The target was a pyridoxamine 5'-phosphate oxidase N-terminal domain-containing protein from Actinokineospora.

Target sequence: MPPWTPVSTDQHPTDLLRLGFAEPPPATPPEERPREAPAPRQPVLDRLTTPMVELITRMDRVFLATAAADGECDFALCAGPPGFVHVLDDRRLACALVDPVPGLANLAANPRISVVLVDGRRGLHVNGHAGVVDDAWLRAAHPCLPPRFAGSRWVVVLVDEAYLHSGAFTG

Starting nanobody, numbered sequentially along the chain: QLQLVESGGGLVQAGGSLRLSCTASGSAEIMGWFRQGPGKEREFVASINRDGTNTYYVDSVKGRFTISRDNAKNTLYLQMNSLKSEDTAVYYCAAINFDRRRIEDHWGKGTRVTVSS

This is the structural model for those sequences.
Amino acid sequence: MPPWTPVSTDQHPTDLLRLGFAEPPPATPPEERPREAPAPRQPVLDRLTTPMVELITRMDRVFLATAAADGECDFALCAGPPGFVHVLDDRRLACALVDPVPGLANLAANPRISVVLVDGRRGLHVNGHAGVVDDAWLRAAHPCLPPRFAGSRWVVVLVDEAYLHSGAFTG
Amino acid sequence: QLQLVESGGGLVQAGGSLRLSCTASGSAEIMGWFRQGPGKEREFVASINRDGTNTYYVDSVKGRFTISRDNAKNTLYLQMNSLKSEDTAVYYCAAINFDRRRIEDHWGKGTRVTVSS
């Protein structure tokens, strides 16, 4: 009797949040005034855009969600000085583990990860696959990693989906 | 499941040289060497990317050790010169890929190097 089914990363959160009400079309002819749908949600992309990279490079904290093989979830804060989340390319980012972060052992059995970065009223959501990698390994592949994190361990995230969110984080 | 087999370890006098080899059952993006000395944690020694353009060494071996690979033979090498007693360790070949859906390292069983004074 499993208590929960793991949440699939195939689902697009914006599709799930789309309000399902259907109002009758107006009685007017469809001539000159096409109705404006509510502003579309930000697109869900399979890569990081320049605005996403700019947000990432400023962050001093990220939130990570992982799950055990049996679906038991963990949610954690990973914090560090700005630059501790480094963009490797448009499909990969790496987060230096300045302090211990709970739940990363889950990645050995279940590599799926969700990452959220919040910058005031804006947020970046990244879903993907991740692993924990020694600095020496990552630096061999990416020699431009910031020297201040030498000797660290890294969570390397392979981006499946990325999207921006605005307006919902005000308190 | 990548298989890695090390060879070339042995007993050598301080100041001497050894060359370690590691044969892989397939290709890997990054290959490297780690070592574990008596009573110590396993530590990174050196790594090399696929085409050999990026190498990285722990400070204690810079200038003395040279990592290289022959991709036609799926073989990784570590040339160790000017050996010191503190280089005594079991040396492990390792490999990793960052371009897969699952980031997973692979390890050999190790080859022992003993440096005597």

All structures and binding outcomes described here were computed predictions, not measurements.

Round 1 introduced Y56V and D99L into the binder. Tyr56 had rested against the target's Ala136, while Asp99 had no stable partner. I'd call the pair a predicted winner for binding, and it became the running best. Val56 lay against target Ala140, and Leu99 grazed Leu158. Hydrogen bonds also appeared from binder Ser47 to the target backbone at Ala136, and from binder Asn54 to that at Arg139 and Ala140. The smaller valine may have let this target helix settle closer, although neither mutation could be credited alone.

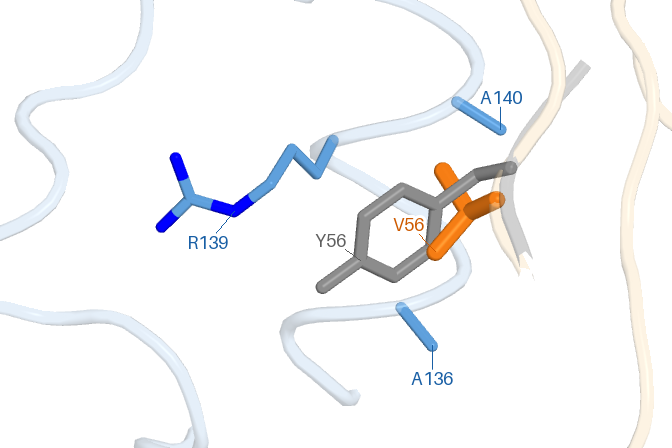
Y56V beside target Ala136, Arg139 and Ala140, with the old side chain gray, the new one orange and the target's residues blue. Dashes in these pictures mark polar contacts in a single prediction; the discussion ignores those that don't recur across predictions.

Round 2 combined N54V and V56M. Besides its hydrogen bonds, Asn54 had touched target Ala140 and Pro143, and Val56 had touched Ala140. Compared with the running best, the pair produced looser predicted binding. Val54 kept the nonpolar contacts and Met56 reached target Arg139 and Ala140, but the hydrogen bonds from binder positions 54 and 47 disappeared. Valine's side chain cannot donate a hydrogen bond, which probably contributed.

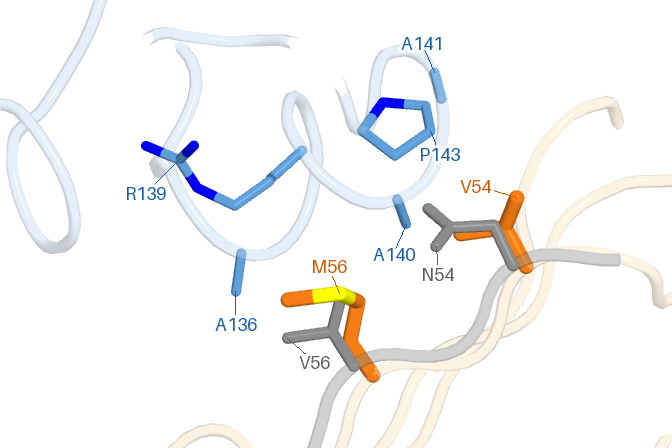
N54V and V56M near target Ala136, Arg139, Ala140 and Pro143.

Round 3 tested S47T, at a serine that bonded to the backbone of target Ala136 and leaned on Trp137. The variant's predicted affinity rose above the running best, and the mutation was carried forward. Thr47 preserved those interactions and added packing against Ala136. Threonine retains the hydroxyl and adds a methyl group, which plausibly filled a little space beside the helix.

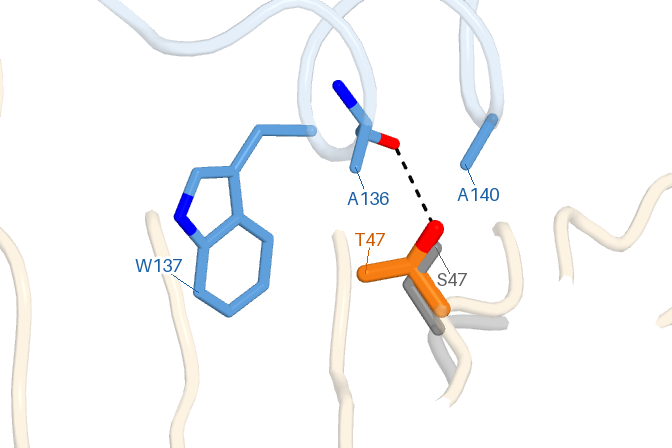
S47T with target Ala136, Trp137 and Ala140.

Round 4 made the reversion V56Y, where valine now touched target Arg139 and Ala140. I'd call it neutral for predicted binding, and Val56 stayed. The tyrosine lay on target Ala136 and Arg139, while binder Phe98 gained contact with target Leu138. One set of contacts seemed to compensate for another in this background.

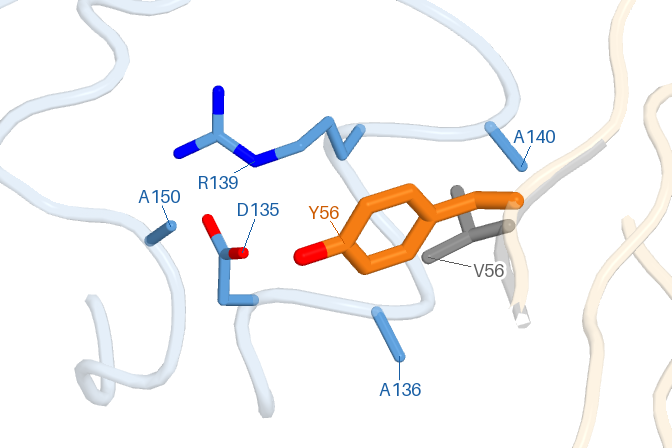
V56Y among target Asp135, Ala136, Arg139 and Ala140.

In round 5, R101G removed a binder side chain that lay against target His129 and formed a salt bridge with Asp160. It produced far looser modelled binding than the running best. Gly101 only brushed target Pro111, His129 and Leu158. Losing both the charge pair and the packing was the likely cause, perhaps compounded by the flexibility glycine gives a loop.

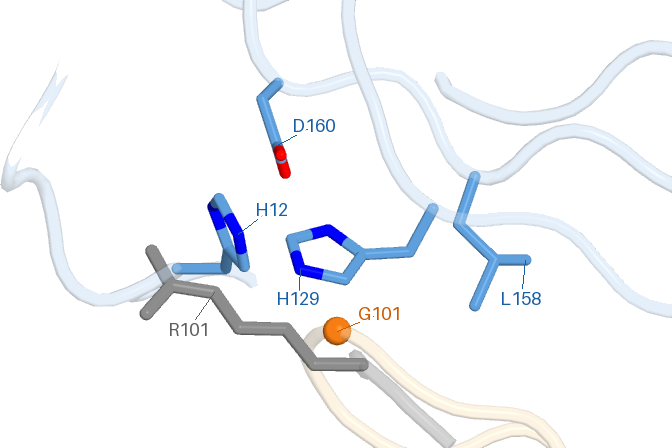
R101G beside target His129, Leu158 and Asp160.

Round 6 paired I48F with L99D. Both original residues made only marginal contact, Ile48 with target Ala140 and Leu99 with target Leu158. The variant's computed affinity sank far below the running best. Phe48 found no lasting partner, and Asp99 skimmed target Arg92 and Leu158. Binder Thr47 lost its hold on Ala136, as did Val56 on Arg139. The bulky ring may have displaced its neighbor Thr47, or the carboxylate may have been poorly suited to the nonpolar Leu158.

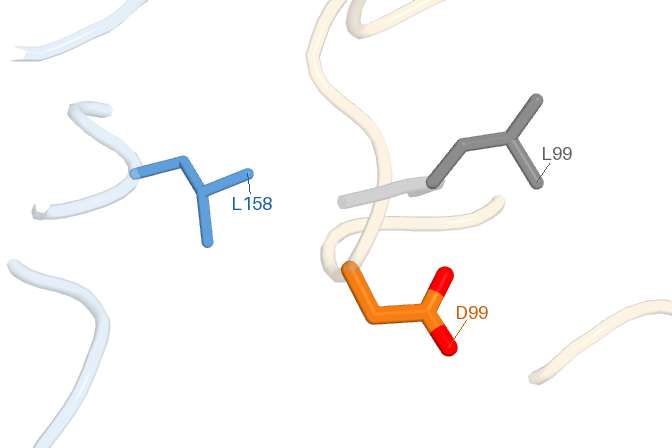
L99D next to target Leu158.

Round 7 tried R101Y, again replacing the arginine that engaged target His129 and Asp160. I'd call this mutation a predicted loser for binding. Tyr101 touched both residues but could not form the salt bridge. Since the penalty was smaller than with glycine, side-chain bulk and positive charge each appeared to contribute here.

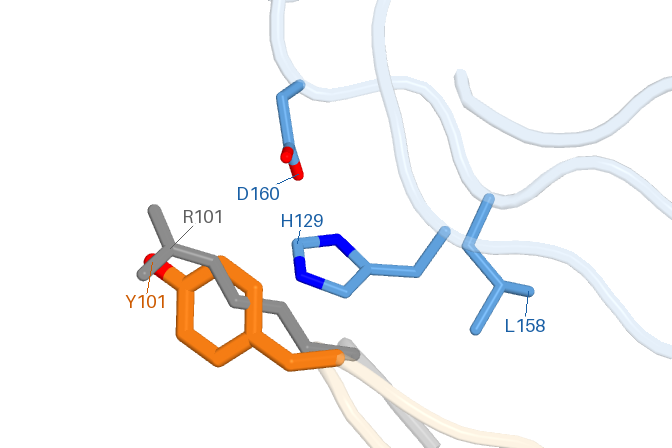
R101Y with target His129, Leu158 and Asp160.

Round 8 combined V56G and R100D. Val56 had covered target Arg139 and Ala140, while Arg100 formed a salt bridge with target Asp160 and sat near the similarly charged Arg91. Relative to the running best, the pair produced much looser predicted binding. Gly56 made no persistent contact, Asp100 merely grazed target Leu158, and binder Thr47 lost its hydrogen bond. Either stripping the packing from the helix or placing a negative charge near Asp160 could have been costly.

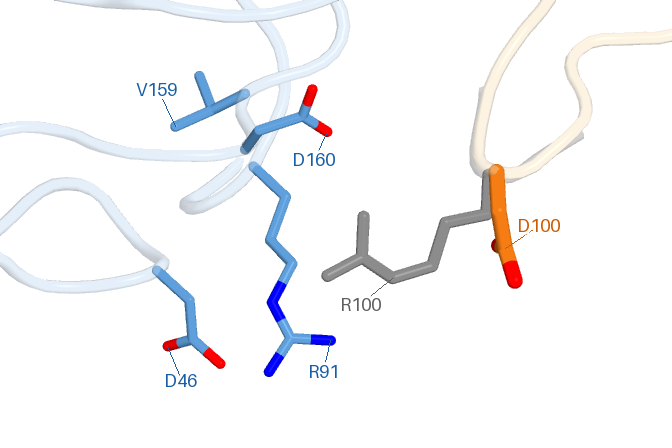
R100D near target Asp46, Arg91 and Asp160.

Round 9 introduced I96F and R102G. Ile96 had pressed against target Trp137, whereas Arg102 scarcely reached target Leu158. The variant's expected affinity fell far below the running best. The binder could not be placed reliably, so there were no new contacts to interpret. Crowding at Trp137 and a more flexible binder loop were both possible causes.

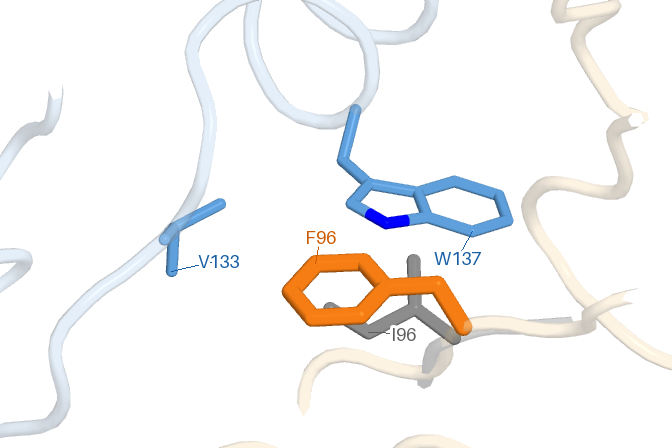
I96F beside target Val133 and Trp137.

Round 10 made I30P and I103L. Ile30 had contacted target Trp137 and Ala141, and Ile103 had lain across the target's strand residues Gly131, Val133 and Val156. I'd call the pair a heavy loser for predicted binding. No dependable arrangement of the complex emerged. Proline may have distorted the binder's backbone, or leucine's different branching may have fitted the strands poorly.

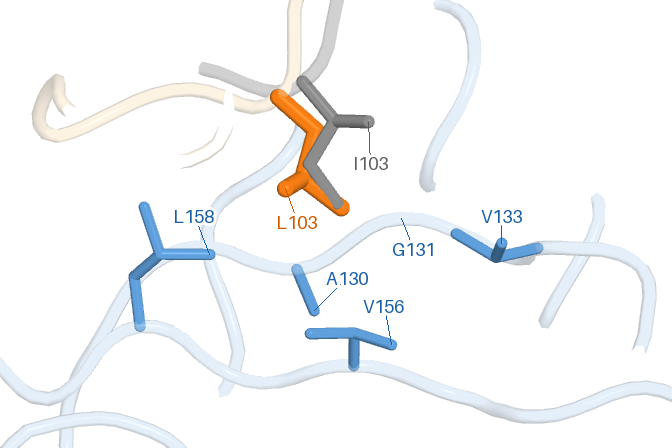
I103L with target Gly131, Val133, Val156 and Leu158.

Round 11 tested N54Q and R100K, at the asparagine bonded to the backbone of target Arg139 and Ala140 and the arginine paired with target Asp160. Together they produced looser computed binding than the running best. Gln54 still touched target Ala140 and Pro143 but made no hydrogen bond, and Lys100 only brushed Leu158, although binder Ile30 gained contact with Ala140. Amide and charge were both conserved, so these polar interactions probably depended on side-chain length and shape.

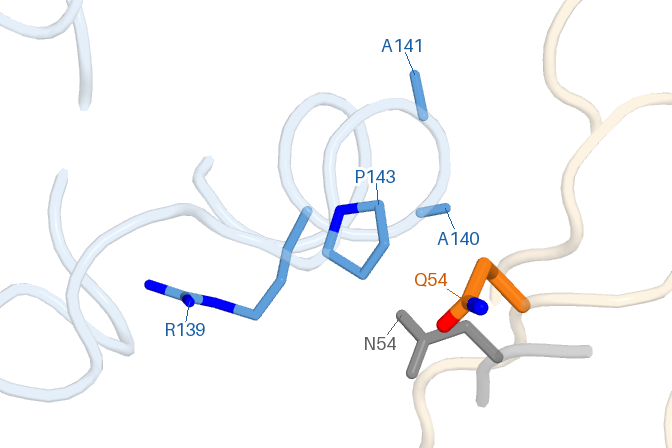
N54Q near target Arg139, Ala140 and Pro143.

In round 12, M31D replaced a methionine at the fringe of target Trp137. The variant's predicted affinity dropped far below the running best. Asp31 made the same faint contact, so the interface did not explain the result. Methionine may instead have supported the binder's own fold in a way that a charged residue could not.

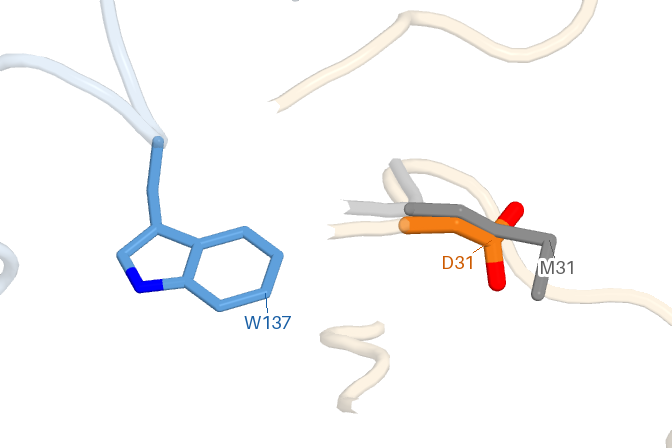
M31D next to target Trp137.

Round 13 combined N54P and I96D. Asn54 had hydrogen-bonded to the target helix and touched Ala140 and Pro143, while Ile96 sat against target Trp137. I'd call this a loser for predicted binding by a wide margin. The complex could not be modelled with confidence. Proline lacks asparagine's side-chain amide, and aspartate would bring a charge to a hydrophobic surface, so either might have been responsible.

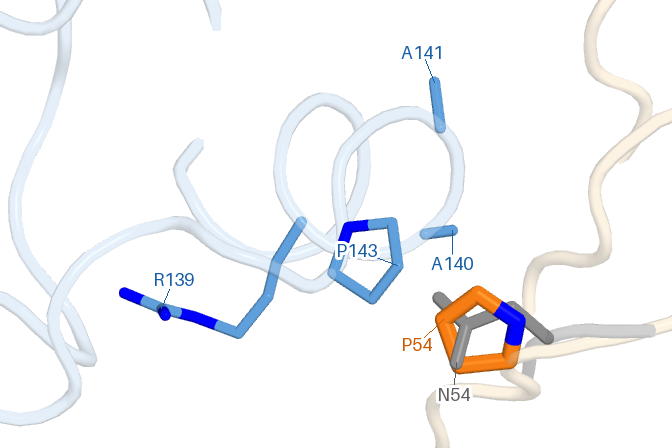
N54P beside target Arg139, Ala140 and Pro143.

Round 14 tried G32H, at a glycine in glancing contact with target Trp137. Compared with the running best, it produced far looser predicted binding. No reliable binding geometry was obtained. A reasonable inference was that glycine left room for the tryptophan, and that a histidine ring intruded on that space.

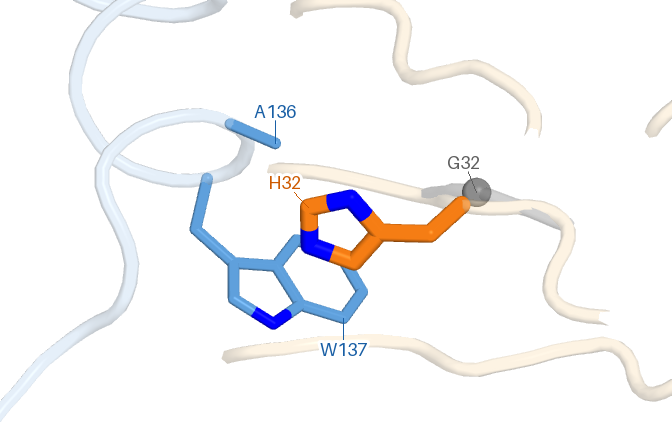
G32H with target Ala136 and Trp137, the variant laid onto the earlier design's pose.

Round 15 made I30V, shortening a side chain that met target Trp137 and Ala141. The variant's modelled affinity rose above the running best, which it replaced. Val30 retained both contacts, and binder Phe98 now reached target Leu138. The smaller residue may have allowed a closer fit, though the same Phe98 contact had also appeared in variants that did not improve.

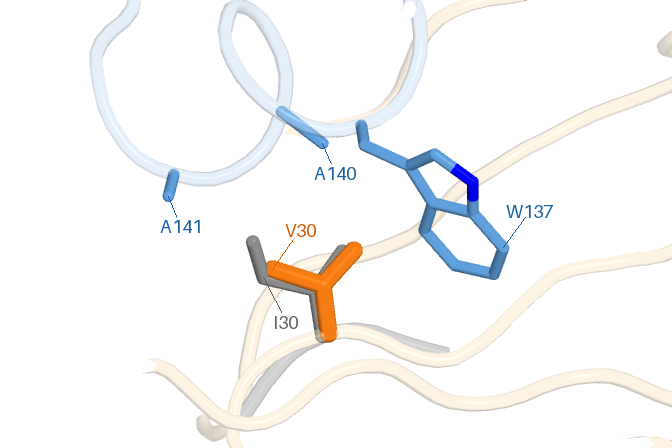
I30V near target Trp137, Ala140 and Ala141.

Round 16 paired V56Y with I96Y. In the new running best, Val56 touched target Arg139 and Ala140, and Ile96 touched target Val133 and Trp137. I'd call the pair a severe loser for predicted binding. Each tyrosine kept its predecessor's partners, so the contacts offered no explanation. The larger rings may simply have fitted the same surfaces less well.

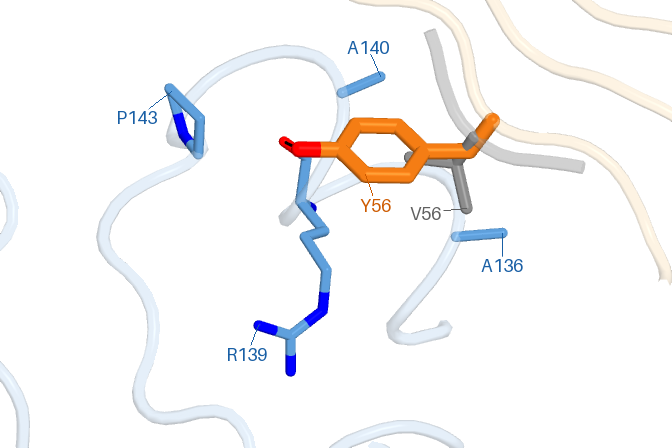
V56Y with target Ala136, Arg139, Ala140 and Pro143.

Round 17 tested T47Y, where threonine bonded to the backbone of target Ala136 and nestled against that residue and Trp137. The mutation produced much looser computed binding than the running best. Tyr47 extended its packing to target Ala140 but lost the hydrogen bond. Binder Asn54 also lost its packing with Ala140, Val56 its contact with Arg139, and Arg101 its salt bridge with Asp160. Such scattered losses suggested that the ring had shifted the whole binder.

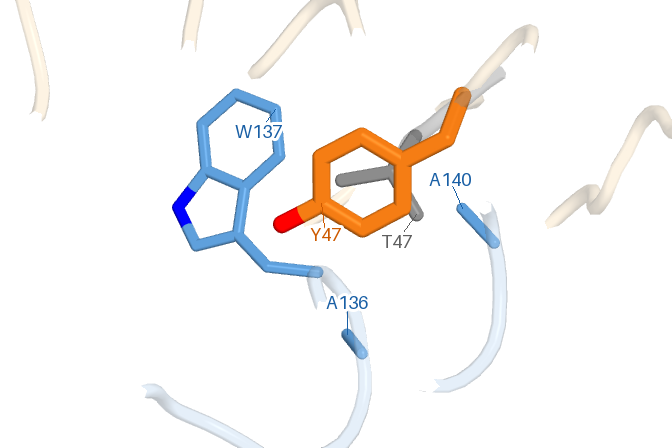
T47Y beside target Ala136, Trp137 and Ala140.

Round 18 applied V56Y alone, replacing the valine on target Arg139 and Ala140. The variant's predicted affinity sank below the running best. Tyr56 touched only target Ala136, while binder Glu29 lost a salt bridge with target Arg92 and binder Phe98 lost contact with target Val156. The same mutation had been neutral before I30V, so its cost appeared to depend on the background. The steeper fall in round 16 also implied that I96Y had done harm of its own.

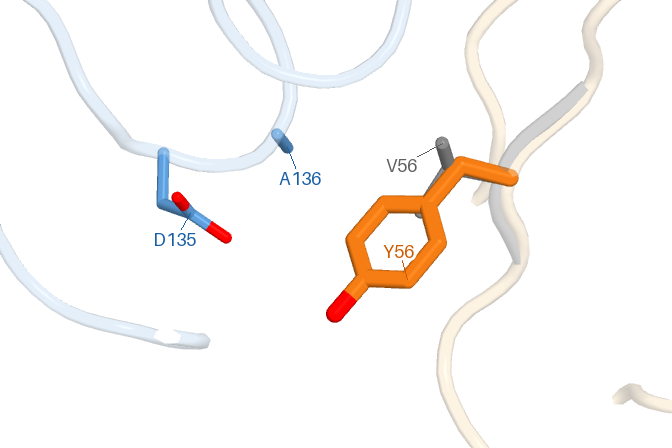
V56Y near target Asp135 and Ala136, the old binder laid onto the new pose.

The best design overall was that of round 15, which carried I30V, S47T, Y56V and D99L. Its interface was modelled with confidence, and its predicted binding was far better than that of the starting nanobody.

Final sequence: QLQLVESGGGLVQAGGSLRLSCTASGSAEVMGWFRQGPGKEREFVATINRDGTNTVYVDSVKGRFTISRDNAKNTLYLQMNSLKSEDTAVYYCAAINFLRRRIEDHWGKGTRVTVSS

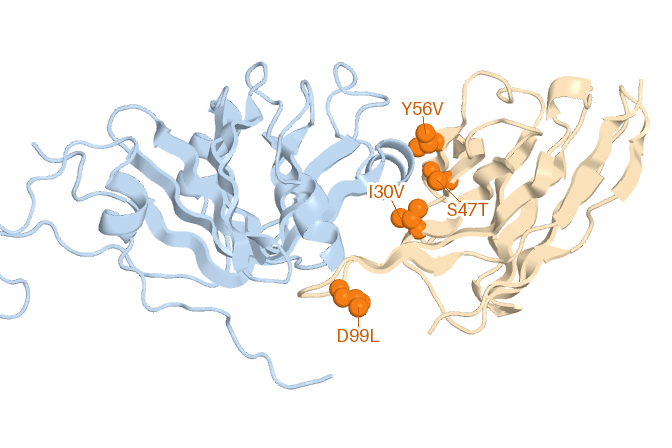
The final complex, with the target pale blue, the binder pale orange and the side chains that differ from the start as orange spheres.

The predictions favored a binder that fitted closely around the target's helix from Ala136 to Ala141. Binder Val30, Phe34, Ala94 and Ile96 gave target Trp137 a nonpolar surround, with Phe44 against Ala136, and Met31 and Gly32 were best retained despite their slight contacts. The helix backbone was best served by short hydrogen-bond donors, Thr47 and Asn54, accompanied by a compact Val56. On the target's strands, the preferred binder laid hydrophobic Phe98 and Ile103 over Val133 and Val156, and offered complementary charges, Arg101 to target Asp160 and Glu29 to target Arg92.

The predictions argued against rings at binder positions 32, 47 and 96, tyrosine at 56 once Val30 was present, aspartate at 31, and the loss of Arg101. Replacing Asn54, Leu99, Arg100 or Ile103 was also disfavored, though only in paired mutations that left the cause uncertain. Overall, they favored small adjustments in side-chain size around the helix that preserved its backbone hydrogen bonds and the salt bridges on the strands.